# Minibinder mutations against thiamine biosynthesis protein ThiS

The target is the archaeal thiamine biosynthesis protein ThiS.

Target sequence: MITVKLTPHKEIKKVEWEEGLTVKDILSESKWSSTSIQTFVNNVPTGEDKELKDGDELVLVPIVGGG

Starting binder: SPASYLPSDKEIRRFLSKVLPKYRGAEFSAEVYRELKRATREALKEFGVERLSEKQAERIAKIALKITGYRILANLLLMILNEIIWEQEQ

Folding the sequences together gives this model.
């Protein structure tokens, strides 16, 4: 399972992990795009091509200053 | 009783001077996250902010972006402030 936190709304989603799953795959399932969201995997800012490991935590943060 | 807040841009800039001086570059590691979170908690305590609001977190992050010009750093700070808000509600 991947834990996905959507800030500031305190929403937590669980997504099934599978080999090859990327941040981009999770973003495409949501209403958010990479141009409006900064993503963090295990508290490190990441790009959308990052492959996720089982148990990873993904945090979605709306980009400061709008957009 | 109400917590002390950061009501003005001047006070927010002073708060950020305590938080941001240890951050020096583009490498955003788990260590940078931990250091920034620790400095933020210490600064909130020093400035008497007992209950941080989402509106304050956004304002702080916007000013951090203005000061530094680094959107990723400002977004990391916003993530940390949001985590602190969540912890306050546990």
């Amino acid at each position: 399972m991947i834990t996905v936190k959507l800030t500031p709304h305190k929403e937590i989603k669980k997504v099934e992990w599978e080999e090859g799953l990327t941040v981009k795959d999770i973003l495409s399932e949501s209403k958010w795009s990479s141009t409006s969201i900064q993503t963090f995997v295990n508290n490190v800012p990441t790009g959308e091509d990052k492959e996720l490991k089982d148990g990873d935590e993904l945090v979605l943060v709306p980009i400061v200053g709008g957009g | 009783s109400p917590a002390s807040y950061l009501p003005s841009d001047k006070e927010i800039r002073r708060f950020l001077s305590k938080v941001l001086p240890k951050y020096r570059g583009a490498e955003f590691s788990a260590e940078v996250y931990r250091e920034l979170k620790r400095a933020t908690r210490e600064a909130l305590k020093e400035f008497g902010v007992e209950r941080l609001s989402e509106k304050q977190a956004e304002r702080i992050a916007k000013i951090a972006l203005k000061i530094t010009g680094y959107r990723i750093l400002a977004n990391l700070l916003l993530m940390i402030l949001n985590e602190i808000i969540w912890e306050q509600e546990q």

Every structure and binding outcome here is a computed prediction, with no measurement behind it.

## Helix 4 and its flanks

Variant 1. Binder A74, in helix 4, only grazes target V64. Is A74F an upgrade over the starting design for binding?

Prediction: No, it's a large downgrade. The binder can no longer be placed reliably on the target, perhaps because a phenyl ring cannot fit where a methyl group sits. The starting design remains the running best.

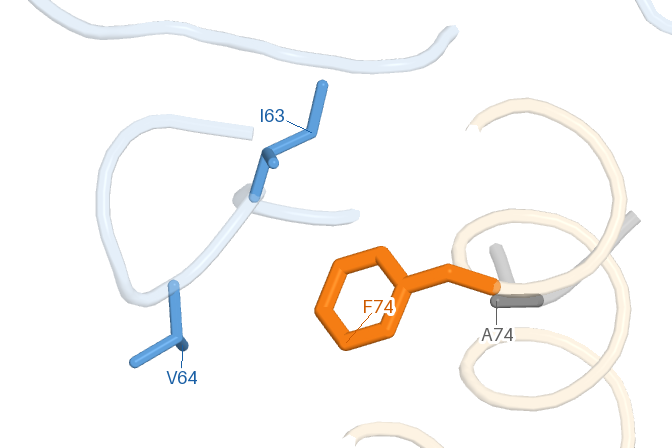
A74F near target I63 and V64, with the old side chain gray, the new one orange and target residues blue. In every panel, a dashed line is a polar contact in that particular model; the description keeps to bonds found in a majority of the models.

Variant 2. In helix 4, binder I72 rests on target P45, and binder W86 lies against target K5 and K10. Is binding lower or higher after I72H/W86Q?

Prediction: Much lower, and no dependable complex emerges. Both mutations trade a hydrophobic side chain for a more polar one, so either could be responsible.

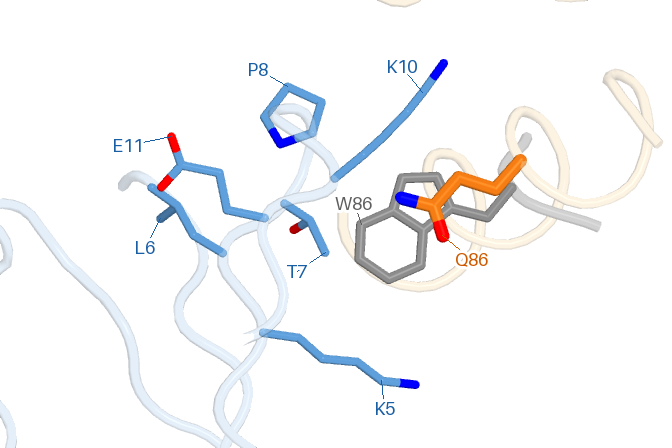
W86Q beside target K5, T7, P8 and K10.

Variant 3. Binder Y33, in helix 2, contacts target N43, while binder E54, in helix 3, meets target P8. Does Y33H/E54D cost anything in binding?

Prediction: Yes, modelled binding falls. H33 still reaches target N43, but D54 only brushes P8. Smaller side chains may cover the target less well, though their effects cannot be separated here.

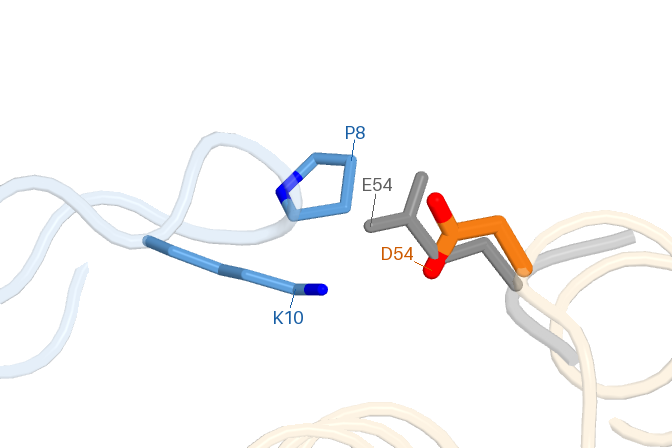
E54D near target P8 and K10.

## Around target V64 and V44

Variant 4. Binder R71, in helix 4, lies against target I63 and hydrogen-bonds to the backbone of target V64. What consequence does R71D have for binding?

Prediction: Essentially none, and the running best keeps R71. D71 makes no lasting contact with the target, which suggests that arginine's contacts are dispensable in this design.

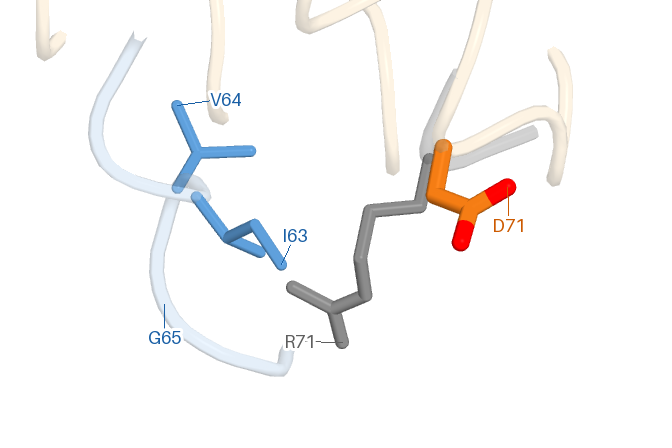
R71D beside target I63, V64 and G65.

Variant 5. The small binder residue A74 sits just within reach of target V64. Is A74H an upgrade over the running best for binding?

Prediction: No, it's a downgrade, and the bound arrangement is uncertain. With both a polar ring and a nonpolar ring faring worse than alanine, limited space is the likely explanation.

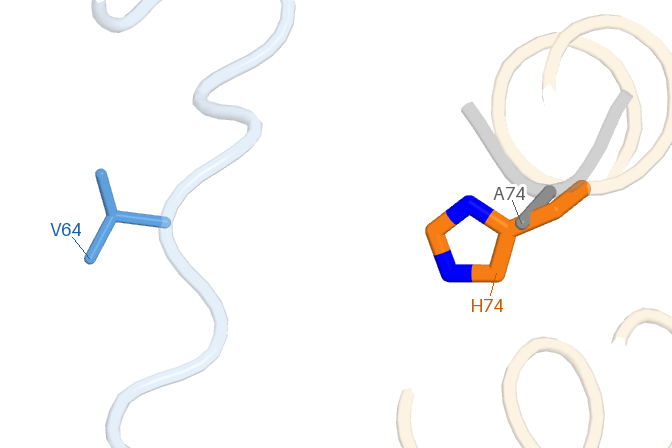
A74H next to target V64.

Variant 6. Binder A30, in helix 2, lightly touches target V44, and binder L65, in helix 3, presses on target V64. Is binding lower or higher after A30K/L65F?

Prediction: Neither; it is about the same, and the pair is not kept. K30 skims target N42 and V44, while F65 contacts target G66 in place of V64. One contact may simply substitute for the other.

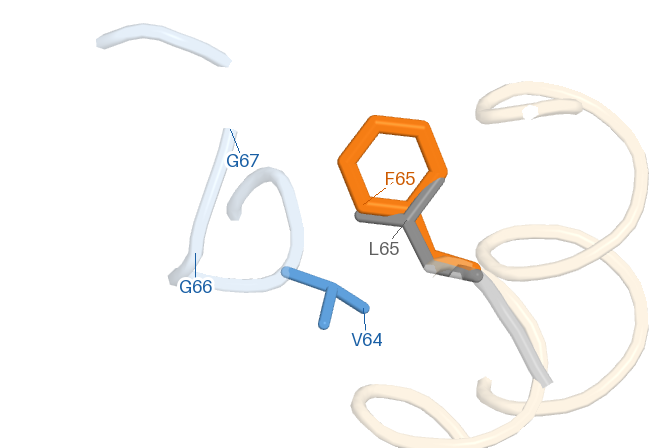
L65F near target V64, G66 and G67.

Variant 7. Binder loop residue S29 grazes target V44, and binder Y33 leans on target N43. Does S29T/Y33H cost anything in binding?

Prediction: Yes, binding is expected to weaken, and the complex is too uncertain for its contacts to be read. Y33H is shared with variant 3, which makes it a suspect, but neither pair isolates it.

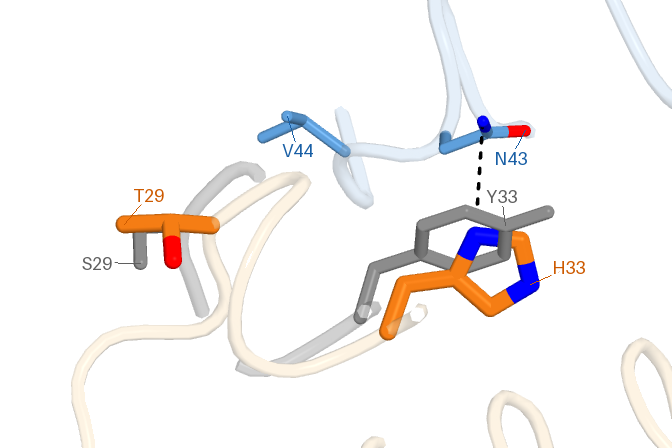
S29T/Y33H beside target N43 and V44.

## Across the target's strands

Variant 8. Binder L78, in helix 4, sits against target V61 and V64. What consequence does L78Y have for binding?

Prediction: Computed binding becomes stronger, and L78Y enters the running best. Y78 keeps both valine contacts and also reaches target T7. Elsewhere, binder N75 gains contact with target F40, while binder E54 leaves target P8. The longer aromatic side chain probably helps by spanning more of the strand surface.

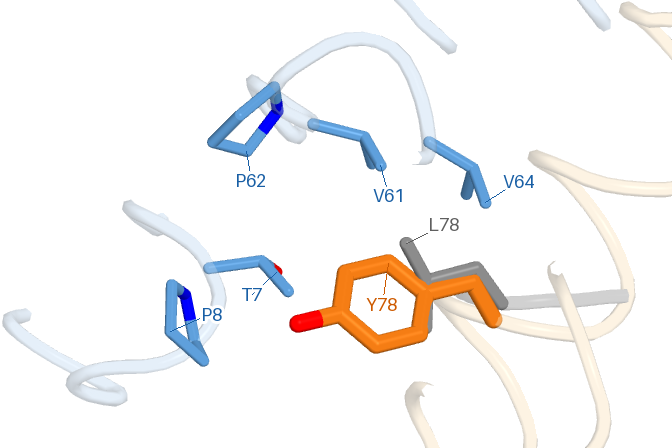
L78Y among target T7, P8, V61, P62 and V64.

Variant 9. In helix 4, binder L76 meets target F40, and binder N82 touches target T7 and P8. Is L76Y/N82R an upgrade over the running best for binding?

Prediction: No, it's a downgrade. Y76 retains target F40, adds N43 and P45, and hydrogen-bonds to the N43 backbone. However, R82 keeps only target T7, and binder N75 loses target F40. The larger side chains may disturb how the helix sits, although neither can be blamed alone.

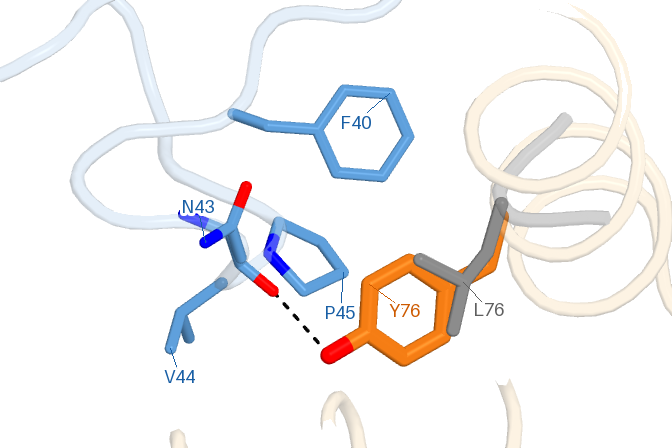
L76Y near target F40, N43, V44 and P45.

Variant 10. Binder K62, in helix 3, contacts target V64, while binder N82 rests on target T7 and P8. Is binding lower or higher after K62E/N82D?

Prediction: Higher, and both mutations carry forward. E62 now only brushes target V64, and D82 retains T7 and P8, so packing does not explain the gain. Added negative charge may suit target K10, near D82, but the credit belongs to the pair.

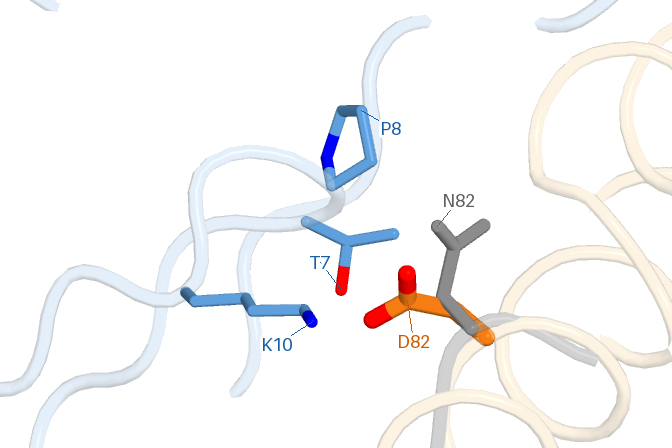
N82D beside target T7, P8 and K10.

Variant 11. Binder loop residue F28 lies on target P45. Does F28L cost anything in binding?

Prediction: No, it gains modelled binding and joins the running best. L28 touches the same proline, so the contacts offer no clear reason. Leucine may fit more comfortably while still providing a hydrophobic surface.

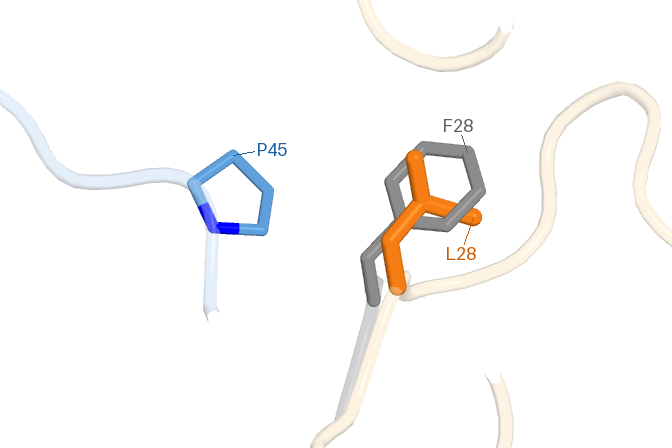
F28L against target P45.

Variant 12. Binder L76 makes a hydrophobic contact with target F40. What consequence does L76R have for binding?

Prediction: Binding is expected to become much weaker. R76 still meets F40 and hydrogen-bonds to the target N43 backbone, but binder N75 loses F40 and binder M79 loses N43. Placing a charge against this nonpolar patch probably costs more than the hydrogen bond returns. Variant 9 makes the same backbone contact and also falls behind.

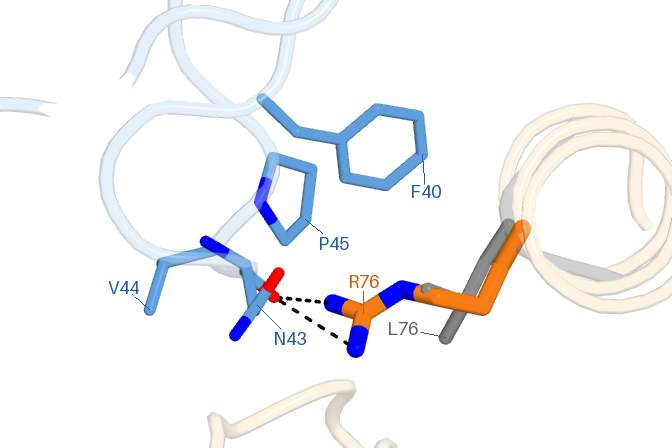
L76R near target F40, N43, V44 and P45.

## The target's I63 and N43 loops and the surface between

Variant 13. Binder R71 contacts target I63 and hydrogen-bonds to the target V64 backbone. Is R71W an upgrade over the running best for binding?

Prediction: No, it's a downgrade. W71 keeps I63 without the hydrogen bond. Binder L65 and A74 lose target V64 and binder Y78 loses target T7, although binder E54 regains target P8. Since R71D drops the hydrogen bond without evident harm, the likelier problem is a bulky ring displacing its neighbours.

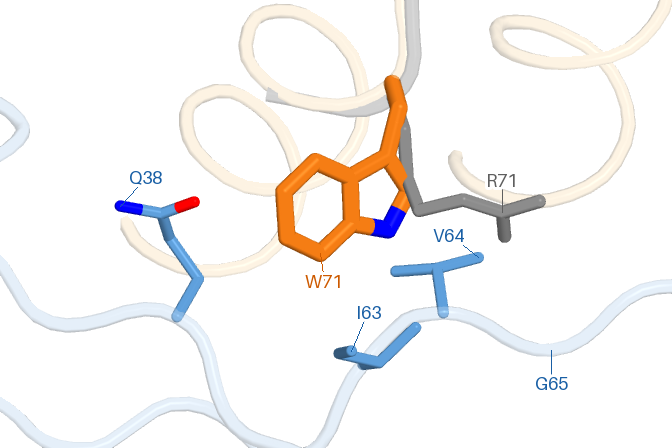
R71W among target Q38, I63, V64 and G65.

Variant 14. Binder M79, in helix 4, nestles among target F40, N43, V59 and V61. Is binding lower or higher after M79V?

Prediction: Much lower. V79 reaches only target F40 and V59, binder A74 loses target V64, and binder E83 comes close to the similarly charged target E57. Short, branched valine apparently cannot fill the space that flexible methionine occupies.

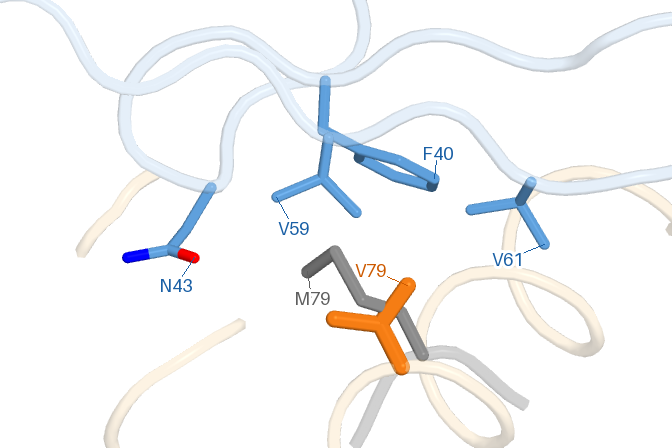
M79V facing target F40, N43, V59 and V61.

Variant 15. The running best still has M79 spanning target F40, N43, V59 and V61. Does M79I cost anything in binding?

Prediction: Yes, a great deal, and no trustworthy bound structure results. Isoleucine is hydrophobic and close to methionine in size, but like valine it branches next to the backbone. Shape and reach therefore seem to matter here.

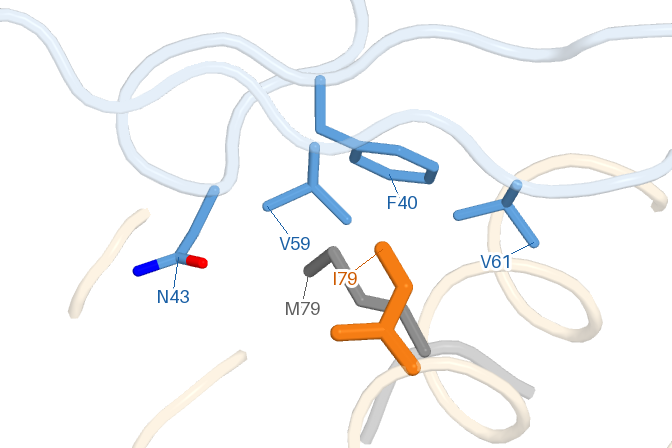
M79I with target F40, N43, V59 and V61.

Variant 16. Binder Y33 rests against target N43. What consequence does Y33H alone have for binding?

Prediction: Computed binding becomes far weaker. H33 stays in touch with N43, but binder M79 loses its contact with that residue. Tyrosine's larger ring may help hold the target loop against helix 4. This also supports a role for Y33H in the losses of variants 3 and 7.

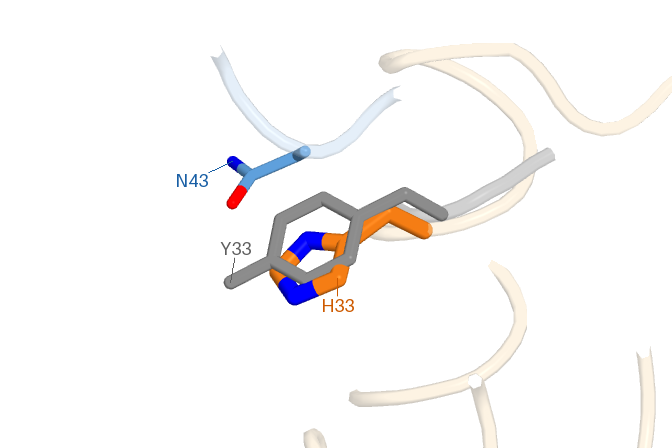
Y33H next to target N43.

Variant 17. Binder loop residue P7 has no persistent target contact, while binder R71 engages target I63 and the V64 backbone. Is P7M/R71Q an upgrade over the running best for binding?

Prediction: Yes, it's an upgrade, and both mutations are kept. M7 likewise makes no lasting contact, and Q71 preserves the I63 contact and the backbone hydrogen bond. Glutamine may do the same job with a shorter, uncharged side chain, but an indirect effect of M7 cannot be excluded.

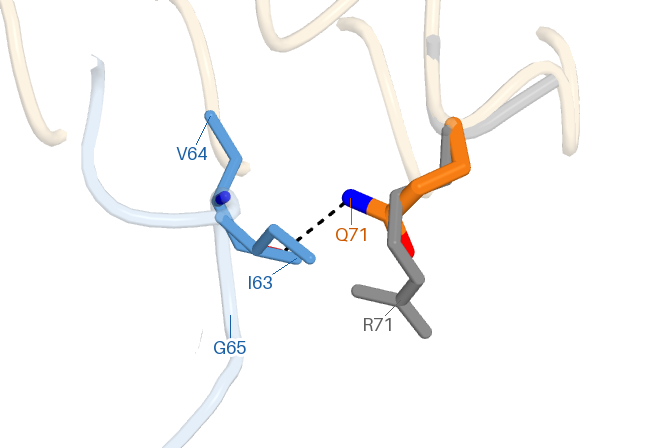
R71Q beside target I63, V64 and G65.

Variant 18. Binder Q71 lies along target I63 and hydrogen-bonds to the target V64 backbone. Is binding lower or higher after Q71F?

Prediction: Much lower, so Q71 stays. F71 cannot form the hydrogen bond and scarcely reaches I63. Binder I72 picks up target Q38 and binder N75 picks up target I63, but binder L65 and A74 lose target V64, and binder Y78 loses target T7. These losses match those of R71W, again suggesting that a large ring unsettles the surrounding packing.

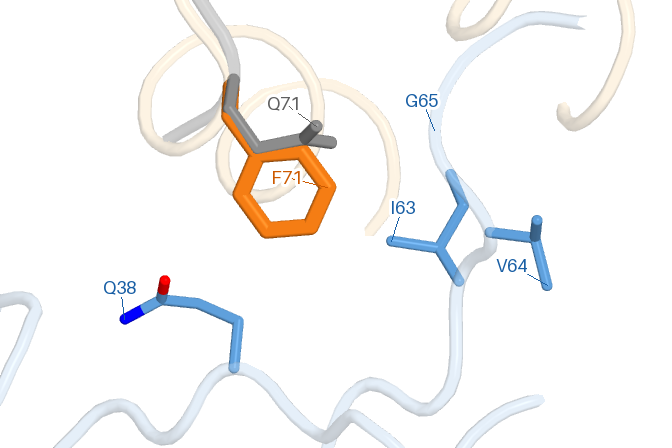
Q71F among target Q38, I63, V64 and G65.

## The whole interface

The best design overall is variant 17, carrying P7M/F28L/K62E/R71Q/L78Y/N82D. It is predicted to bind far better than the starting design, and its interface is modelled with confidence.

Final binder: SPASYLMSDKEIRRFLSKVLPKYRGAELSAEVYRELKRATREALKEFGVERLSEKQAERIAEIALKITGYQILANLLYMILDEIIWEQEQ

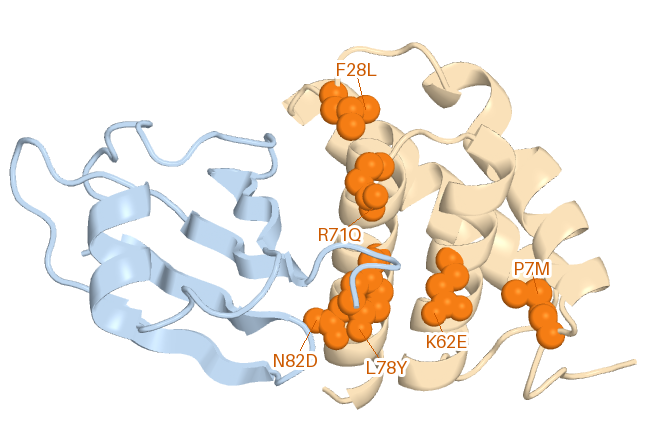
The final complex, with the target pale blue, the binder pale orange and side chains that differ from the start as orange spheres.

The predictions favor a binder whose helix 4 lays hydrophobic side chains across target F40, V59, V61 and V64. On the binder, that means unbranched methionine at 79, tyrosine at 78 reaching target T7, leucine at 76 and small alanine at 74. Beside the helix, they favor binder Y33 against target N43, and leucine over phenylalanine at binder position 28 against target P45.

Among the polar positions, binder Q71 and N75 hydrogen-bond to the target V64 backbone, although N75 is never varied and the bond from 71 appears optional. Binder Q71, E62 and D82 are favored only as members of paired mutations.

The predictions argue against rings at binder position 74, large aromatics at 71, arginine at 76, valine or isoleucine at 79, and histidine at 33. They also caution against gaining a hydrogen bond at the expense of the packing around it.